Student: The target is proteasome assembly chaperone 3: MATQPTPVSKQTREVVCGIPTEVVCTSFGATILVVVTQYGKMGTLVSVEPEAVPDGINRTLWTTKVLLGKDEPLVHISAKHLVTLVSQEAGNKAVLLAMALKDKSMEGIQRLKELIHRCRVW

The starting nanobody is: AVQLQASGGGFVQPGGSLRLSCAASGFPLSYFTMGWFRQAPGKEREFVSAINGNGSSTYYADSVKGRFTISRDNSKNTVYLQMNSLRAEDTATYYCAAGFIYSRSERFYEYWGQGTQVTVSS

This is the structural model for those sequences.
Amino acid sequence: MATQPTPVSKQTREVVCGIPTEVVCTSFGATILVVVTQYGKMGTLVSVEPEAVPDGINRTLWTTKVLLGKDEPLVHISAKHLVTLVSQEAGNKAVLLAMALKDKSMEGIQRLKELIHRCRVW
Amino acid sequence: AVQLQASGGGFVQPGGSLRLSCAASGFPLSYFTMGWFRQAPGKEREFVSAINGNGSSTYYADSVKGRFTISRDNSKNTVYLQMNSLRAEDTATYYCAAGFIYSRSERFYEYWGQGTQVTVSS
């Protein structure tokens, strides 16, 4: 490899349930960056990494780690909801998620998942 | 993390009904997709039914469609499987599971209950 490839990126801005929302998805090859913000800033940074579990059914677990921001249960659950499918569809790639959400309800999260899919770069 | 406890199994004659319950503790079930799986002795675990976090979508294996109904009561943190018109081939241990991807594939369900036995016999 003679040069570093330029990351592939897609973004969208949309009002989701009355809230101005921005989504950016960027592929760095082995890692996908997803940014979802309803405050115009990156907010909490969460690493989401797949791990194959040798438990006889070959399931994959997505391990979450809060790299920056408040570490609380809803952050982990929200992160898994938002980007586990991203990781799986991309061939079990790690995902770095930056999120700043005003609407933390499951309805809001489902709408954000749809927006992320529209920014598909995997 | 969430802990799941399945109950309501038992012995029933063909044509009969049972209602299985899956009670959760540790975190609100409304944040999870829930699934029911079953495993007969000597066979692979198979998908039965799934329901998304807010209950707006349900999915059934062809073999149980029209006979089984999955539902959720998030105020009781519990998911149900109403099983009607039971047949001998429904005999199995039934497991509830919780995950982050709405899917028939067991690999996307991170949390599993211990199971409850259903036996359909004359």

Tutor: Every structure and outcome here is a computed prediction, untested by experiment.

Student: Numbering each chain sequentially, what does p.Phe100Leu do in the nanobody's CDR3?

Tutor: This mutant is predicted to bind worse. Phe100 rests against the target's helical residues Ile77, Lys80 and His81, and with leucine the nanobody cannot be placed reliably. A smaller hydrophobic side chain probably cannot replace the broad ring.

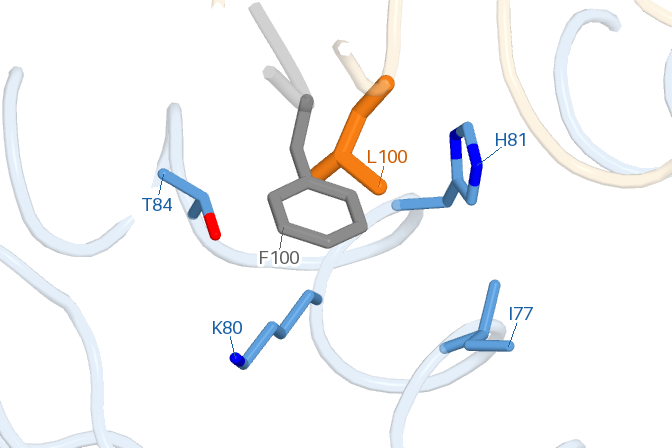
The p.Phe100Leu site, with the old side chain gray, the new one orange, and target Ile77, Lys80, His81 and Thr84 blue. Here and below, any dashes link polar atoms that lie close in one sampled model; a bond that most other predictions lack is treated as absent in the text.

Student: What about p.Phe32Glu in CDR1, with p.Glu106Asp and p.Arg107Glu in CDR3?

Tutor: That is a large predicted loss. The original residues touch target Ile77, Ile57 and Arg59, respectively, and the mutant has no dependable pose. Acids beside hydrophobic Ile77 or in place of a positive charge could be costly, but their effects are entangled.

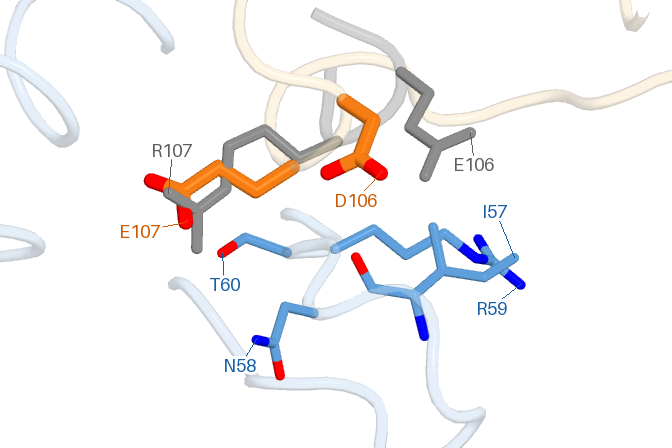
Mutations p.Arg107Glu and p.Glu106Asp beside target Ile57, Asn58, Arg59 and Thr60.

Student: And p.Glu106Asp alone?

Tutor: Predicted binding is essentially unchanged, so the parent sequence stays. The shorter acid only grazes target Ile57, and binder Glu110 loses its backbone hydrogen bond to target Arg59. That tolerance points toward the other two mutations in the preceding mutant.

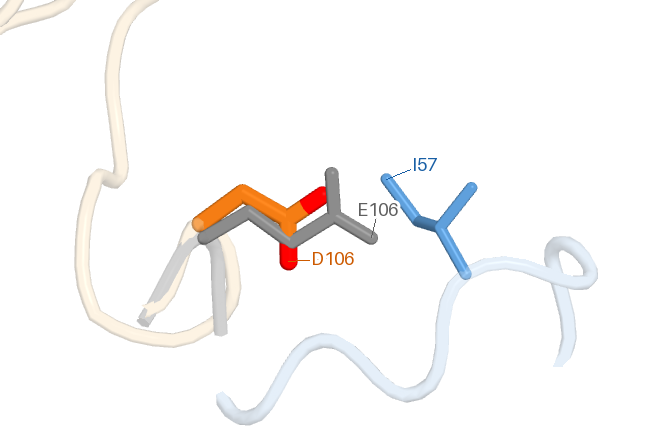
Mutation p.Glu106Asp next to target Ile57.

Student: How does p.Tyr31Ile in CDR1 fare with p.Ile101Tyr and p.Phe108Asn in CDR3?

Tutor: The combination is predicted to bind worse. In the parent sequence, Tyr31 covers target Leu74, Ile77 and Met106, Ile101 meets target Thr84 and Leu85, and Phe108 meets target Trp62 and Gln88. The mutant's placement is uncertain. Losing two aromatic contacts may matter, though no single mutation can be blamed.

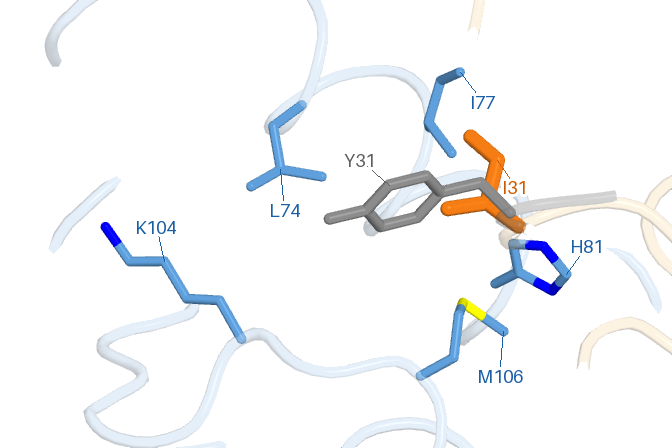
Mutation p.Tyr31Ile laid onto the earlier pose, with target Leu74, Ile77, His81, Lys104 and Met106.

Student: What happens with p.Phe100Ala?

Tutor: It gives a predicted loss, with no convincing pose. Alanine's methyl group presumably cannot span target Ile77, Lys80 and His81. Together with leucine, it suggests that this helix favors a large, flat partner.

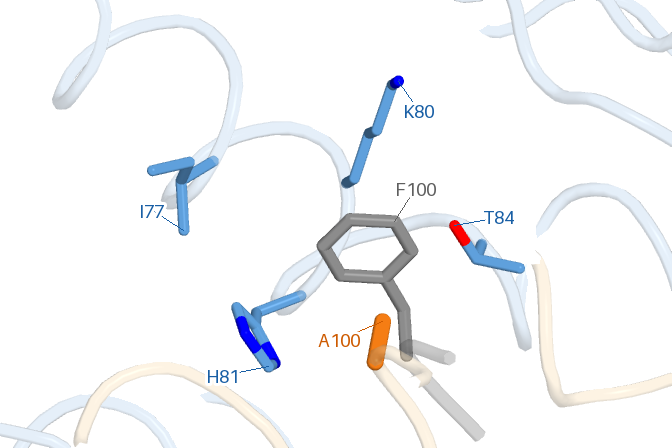
Mutation p.Phe100Ala facing target Ile77, Lys80, His81 and Thr84.

Student: And p.Tyr109Arg in CDR3?

Tutor: This mutant is predicted to bind far worse. Tyr109 only brushes target Arg59, so lost contact hardly explains why no reliable pose remains. Repulsion between the arginines or a changed loop shape might.

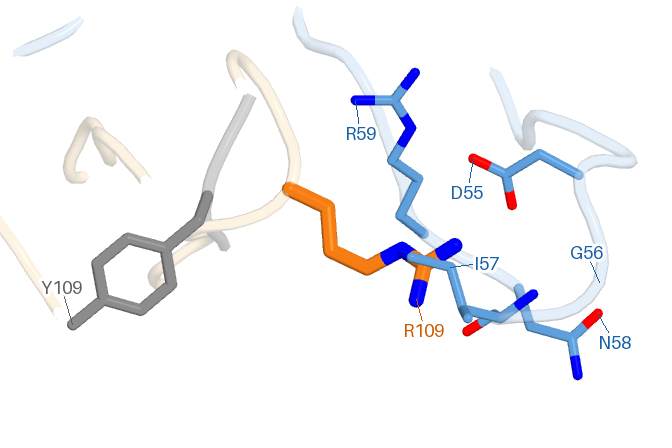
Mutation p.Tyr109Arg laid onto the earlier pose, beside target Asp55 through Arg59.

Student: What about p.Ile101Pro, p.Arg107Ser and p.Glu110Asp, all in CDR3?

Tutor: Together they bring a predicted gain, and this becomes the parent sequence. Residue 101 leaves target Thr84 and Leu85, while residue 107 leaves target Arg59 and skims Leu61. Asp110 keeps the salt bridge to target Lys80 but drops glutamate's contacts with Arg59 and Leu61.

The pose also shifts. Binder Phe27 leaves the target helix, Val2 meets target Pro73, Phe108 reaches target Thr60, and Tyr31 hydrogen-bonds to the backbone of target Lys104. This reseating may explain the gain, but no one mutation earns the credit.

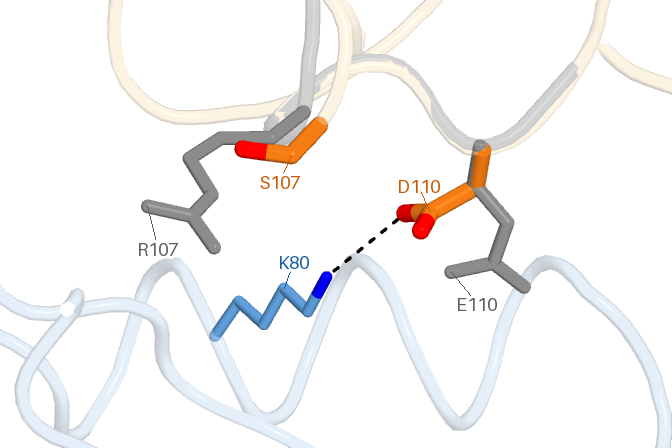
Mutations p.Glu110Asp and p.Arg107Ser with target Lys80, the old binder laid onto the new pose.

Student: What does p.Gly53Trp do in CDR2?

Tutor: The mutant is predicted to bind better, and the mutation is kept. Glycine makes no lasting contact, whereas tryptophan lies against target His81, Met106 and Gln110. Its large ring system suits histidine and methionine neighbors and probably covers previously unused surface.

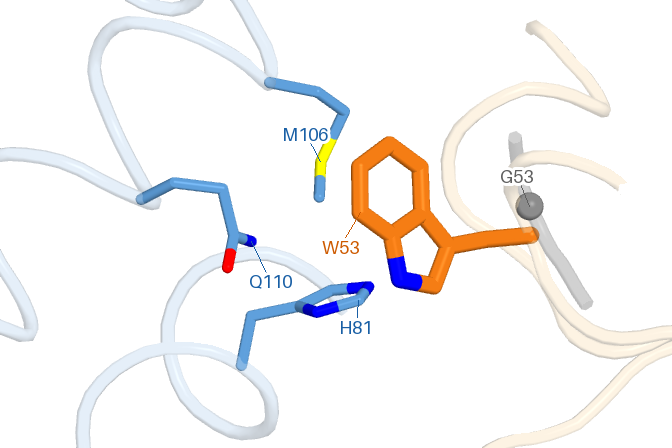
Mutation p.Gly53Trp among target His81, Met106 and Gln110.

Student: And p.Phe32Val with p.Phe100Pro and p.Phe108Ser?

Tutor: The predicted loss is large, and no trustworthy pose emerges. Three rings disappear: Phe32 from target Ile77, Phe100 from the same helix, and Phe108 from its current target partners Val53, Thr60 and Leu61. Reduced hydrophobic packing is a likely cause, and proline may also distort the loop.

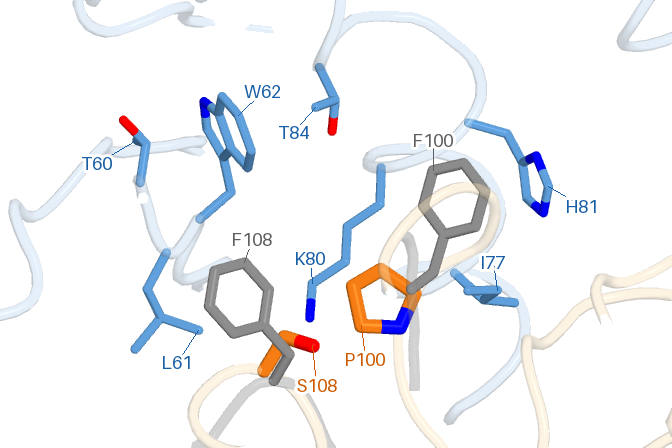
Mutations p.Phe100Pro and p.Phe108Ser laid onto the earlier pose, with target residues including Thr60, Leu61, Ile77 and His81.

Student: How about p.Ser107Arg?

Tutor: It is a predicted gain and joins the parent sequence. Serine scarcely reaches target Leu61, but the long, positive arginine forms a salt bridge with target Glu51, on a strand. In the starting design, this arginine lies against target Arg59 instead, so its value probably depends on the pose.

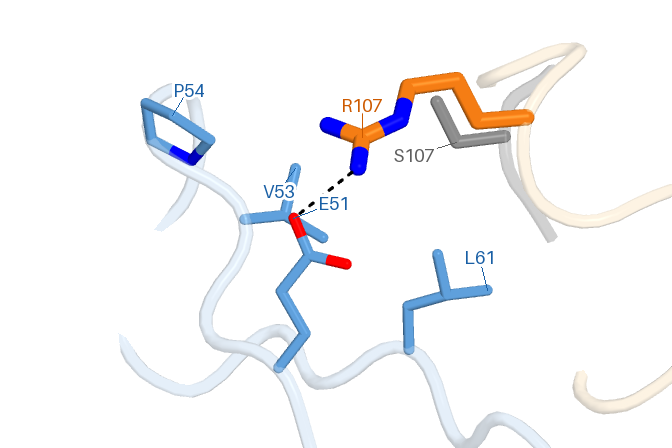
Mutation p.Ser107Arg near target Glu51, Val53, Pro54 and Leu61.

Student: What follows from p.Trp53Asp?

Tutor: Binding is predicted to be worse. Aspartate holds none of tryptophan's contacts with target His81, Met106 and Gln110. The nanobody shifts, and despite new contacts elsewhere, its Tyr31 loses the hydrogen bonds to target His81 and Lys104. Like glycine, aspartate seems too small for this patch.

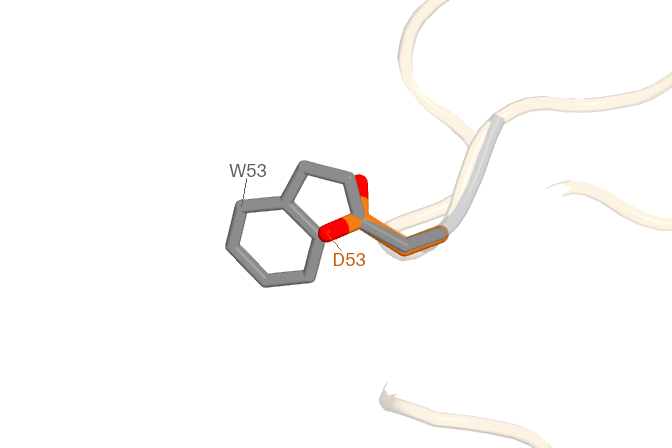
Mutation p.Trp53Asp, with the old binder laid onto the new pose and no target residue close enough to draw.

Student: And p.Arg107Asn?

Tutor: That is a predicted loss. The salt bridge to target Glu51 gives way to glancing contact with target Val53 and Leu61. Asparagine and serine both suggest that polarity without reach and positive charge is insufficient here.

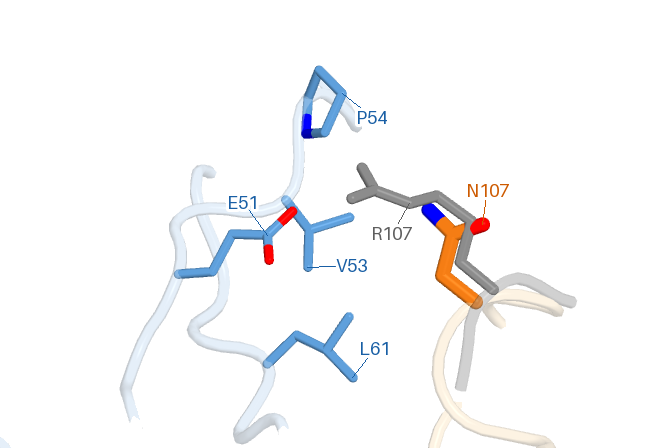
Mutation p.Arg107Asn near target Glu51, Val53, Pro54 and Leu61.

Student: What does p.Tyr111Met do in CDR3?

Tutor: It brings a large predicted loss, although both side chains touch target Pro73. Other contacts rearrange: binder Tyr31 trades target Ile109 for Ser105, Pro101 trades target Trp62 for Leu61, Trp53 loses target Gln110, and Phe100 gains a backbone hydrogen bond to target Lys80. These changes do not clearly explain so large an effect.

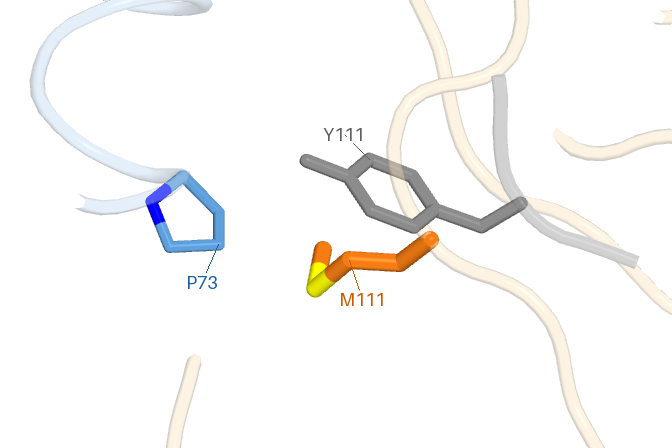
Mutation p.Tyr111Met beside target Pro73.

Student: What about combining p.Tyr31Phe, p.Pro101Ile and p.Phe108Trp?

Tutor: This mutant is predicted to bind far worse and cannot be positioned with confidence. Phe31 lacks the hydroxyl that presumably bonds to the backbone of target Lys104. Isoleucine replaces a rigid proline beside target Trp62, and Trp108 may crowd target Val53, Thr60 and Leu61. Any of these could contribute.

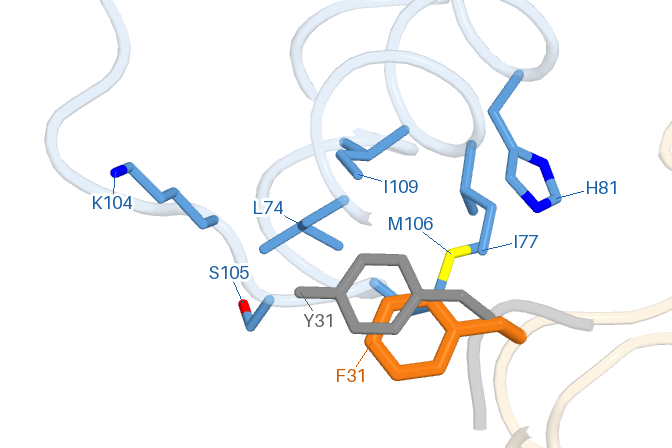
Mutation p.Tyr31Phe among target residues including Leu74, Ile77, His81, Lys104 and Met106.

Student: And p.Asp110Tyr?

Tutor: A large predicted loss follows, with no settled pose. Tyrosine removes the charge that pairs with target Lys80 and adds bulk. Both glutamate and aspartate make that salt bridge, so an acid appears important here.

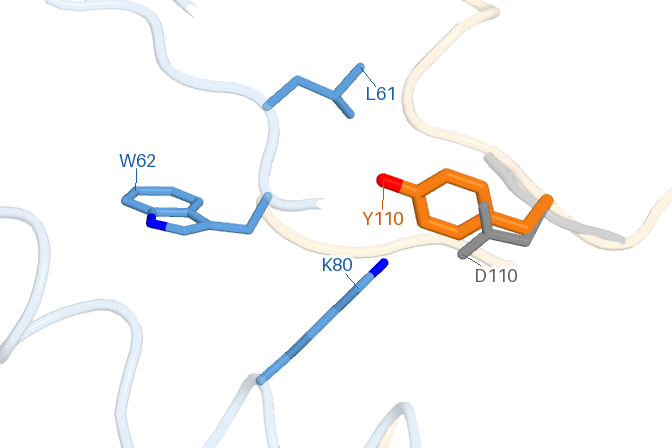
Mutation p.Asp110Tyr laid onto the earlier pose, with target Leu61, Trp62 and Lys80.

Student: How does p.Tyr31Lys fare?

Tutor: It is predicted to bind much worse, and its placement is unreliable. Tyr31 nestles among target Leu74, Ile77, Met106 and Ile109, hydrogen-bonding to the Lys104 backbone and, through its own backbone, to His81. Lysine removes the ring and probably puts an unwelcome charge into this hydrophobic patch.

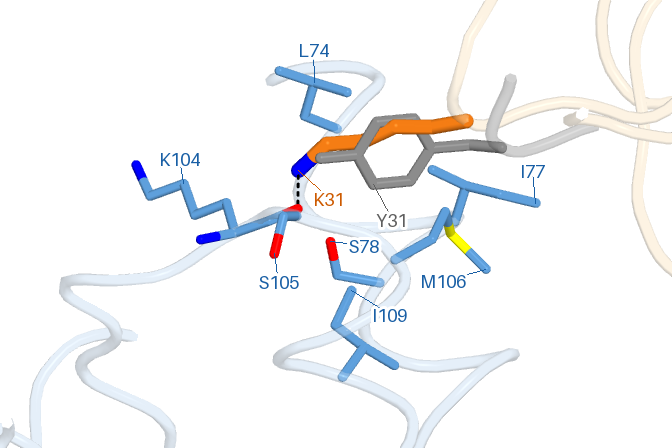
Mutation p.Tyr31Lys among target residues including Leu74, Ile77, Lys104, Met106 and Ile109.

Student: Which design ranks highest overall?

Tutor: The one carrying p.Gly53Trp, p.Ile101Pro and p.Glu110Asp, with arginine back at position 107. It is predicted to bind far better than the start, with a confidently modelled interface.

Its sequence is: AVQLQASGGGFVQPGGSLRLSCAASGFPLSYFTMGWFRQAPGKEREFVSAINWNGSSTYYADSVKGRFTISRDNSKNTVYLQMNSLRAEDTATYYCAAGFPYSRSERFYDYWGQGTQVTVSS

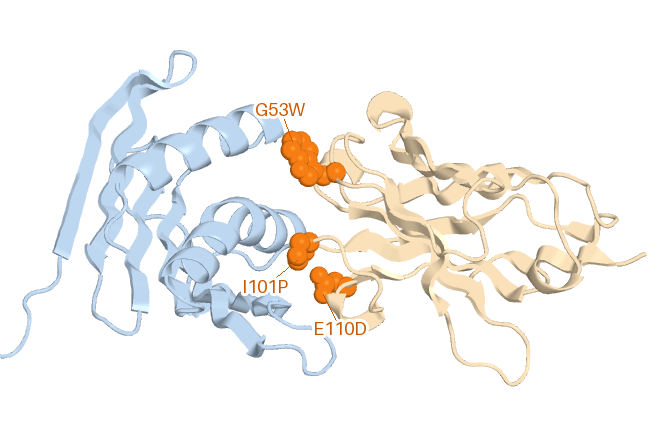
The final complex, with the target pale blue, the binder pale orange, and side chains that differ from the start as orange spheres.

Student: So what does this target want from a binder?

Tutor: The predictions favor aromatic side chains over its helices. Binder Tyr31 combines hydrophobic packing with hydrogen bonds, Phe100 covers target Ile77, Lys80 and His81, and Trp53 covers target His81, Met106 and Gln110. Tyrosine is also preferred to methionine at binder position 111, beside target Pro73, for unclear reasons.

They also favor two charge pairs: binder Arg107 with target Glu51, and an acid at binder position 110 with target Lys80. Binder Phe32, Pro101 and Phe108 add packing against target Ile77, Trp62 and the Leu61 region, respectively, though their evidence comes only from combined mutations.

The changes to avoid, by these predictions, are shrinking the interface rings, putting charge into the hydrophobic patches, removing either salt bridge, and replacing binder Tyr109 with arginine.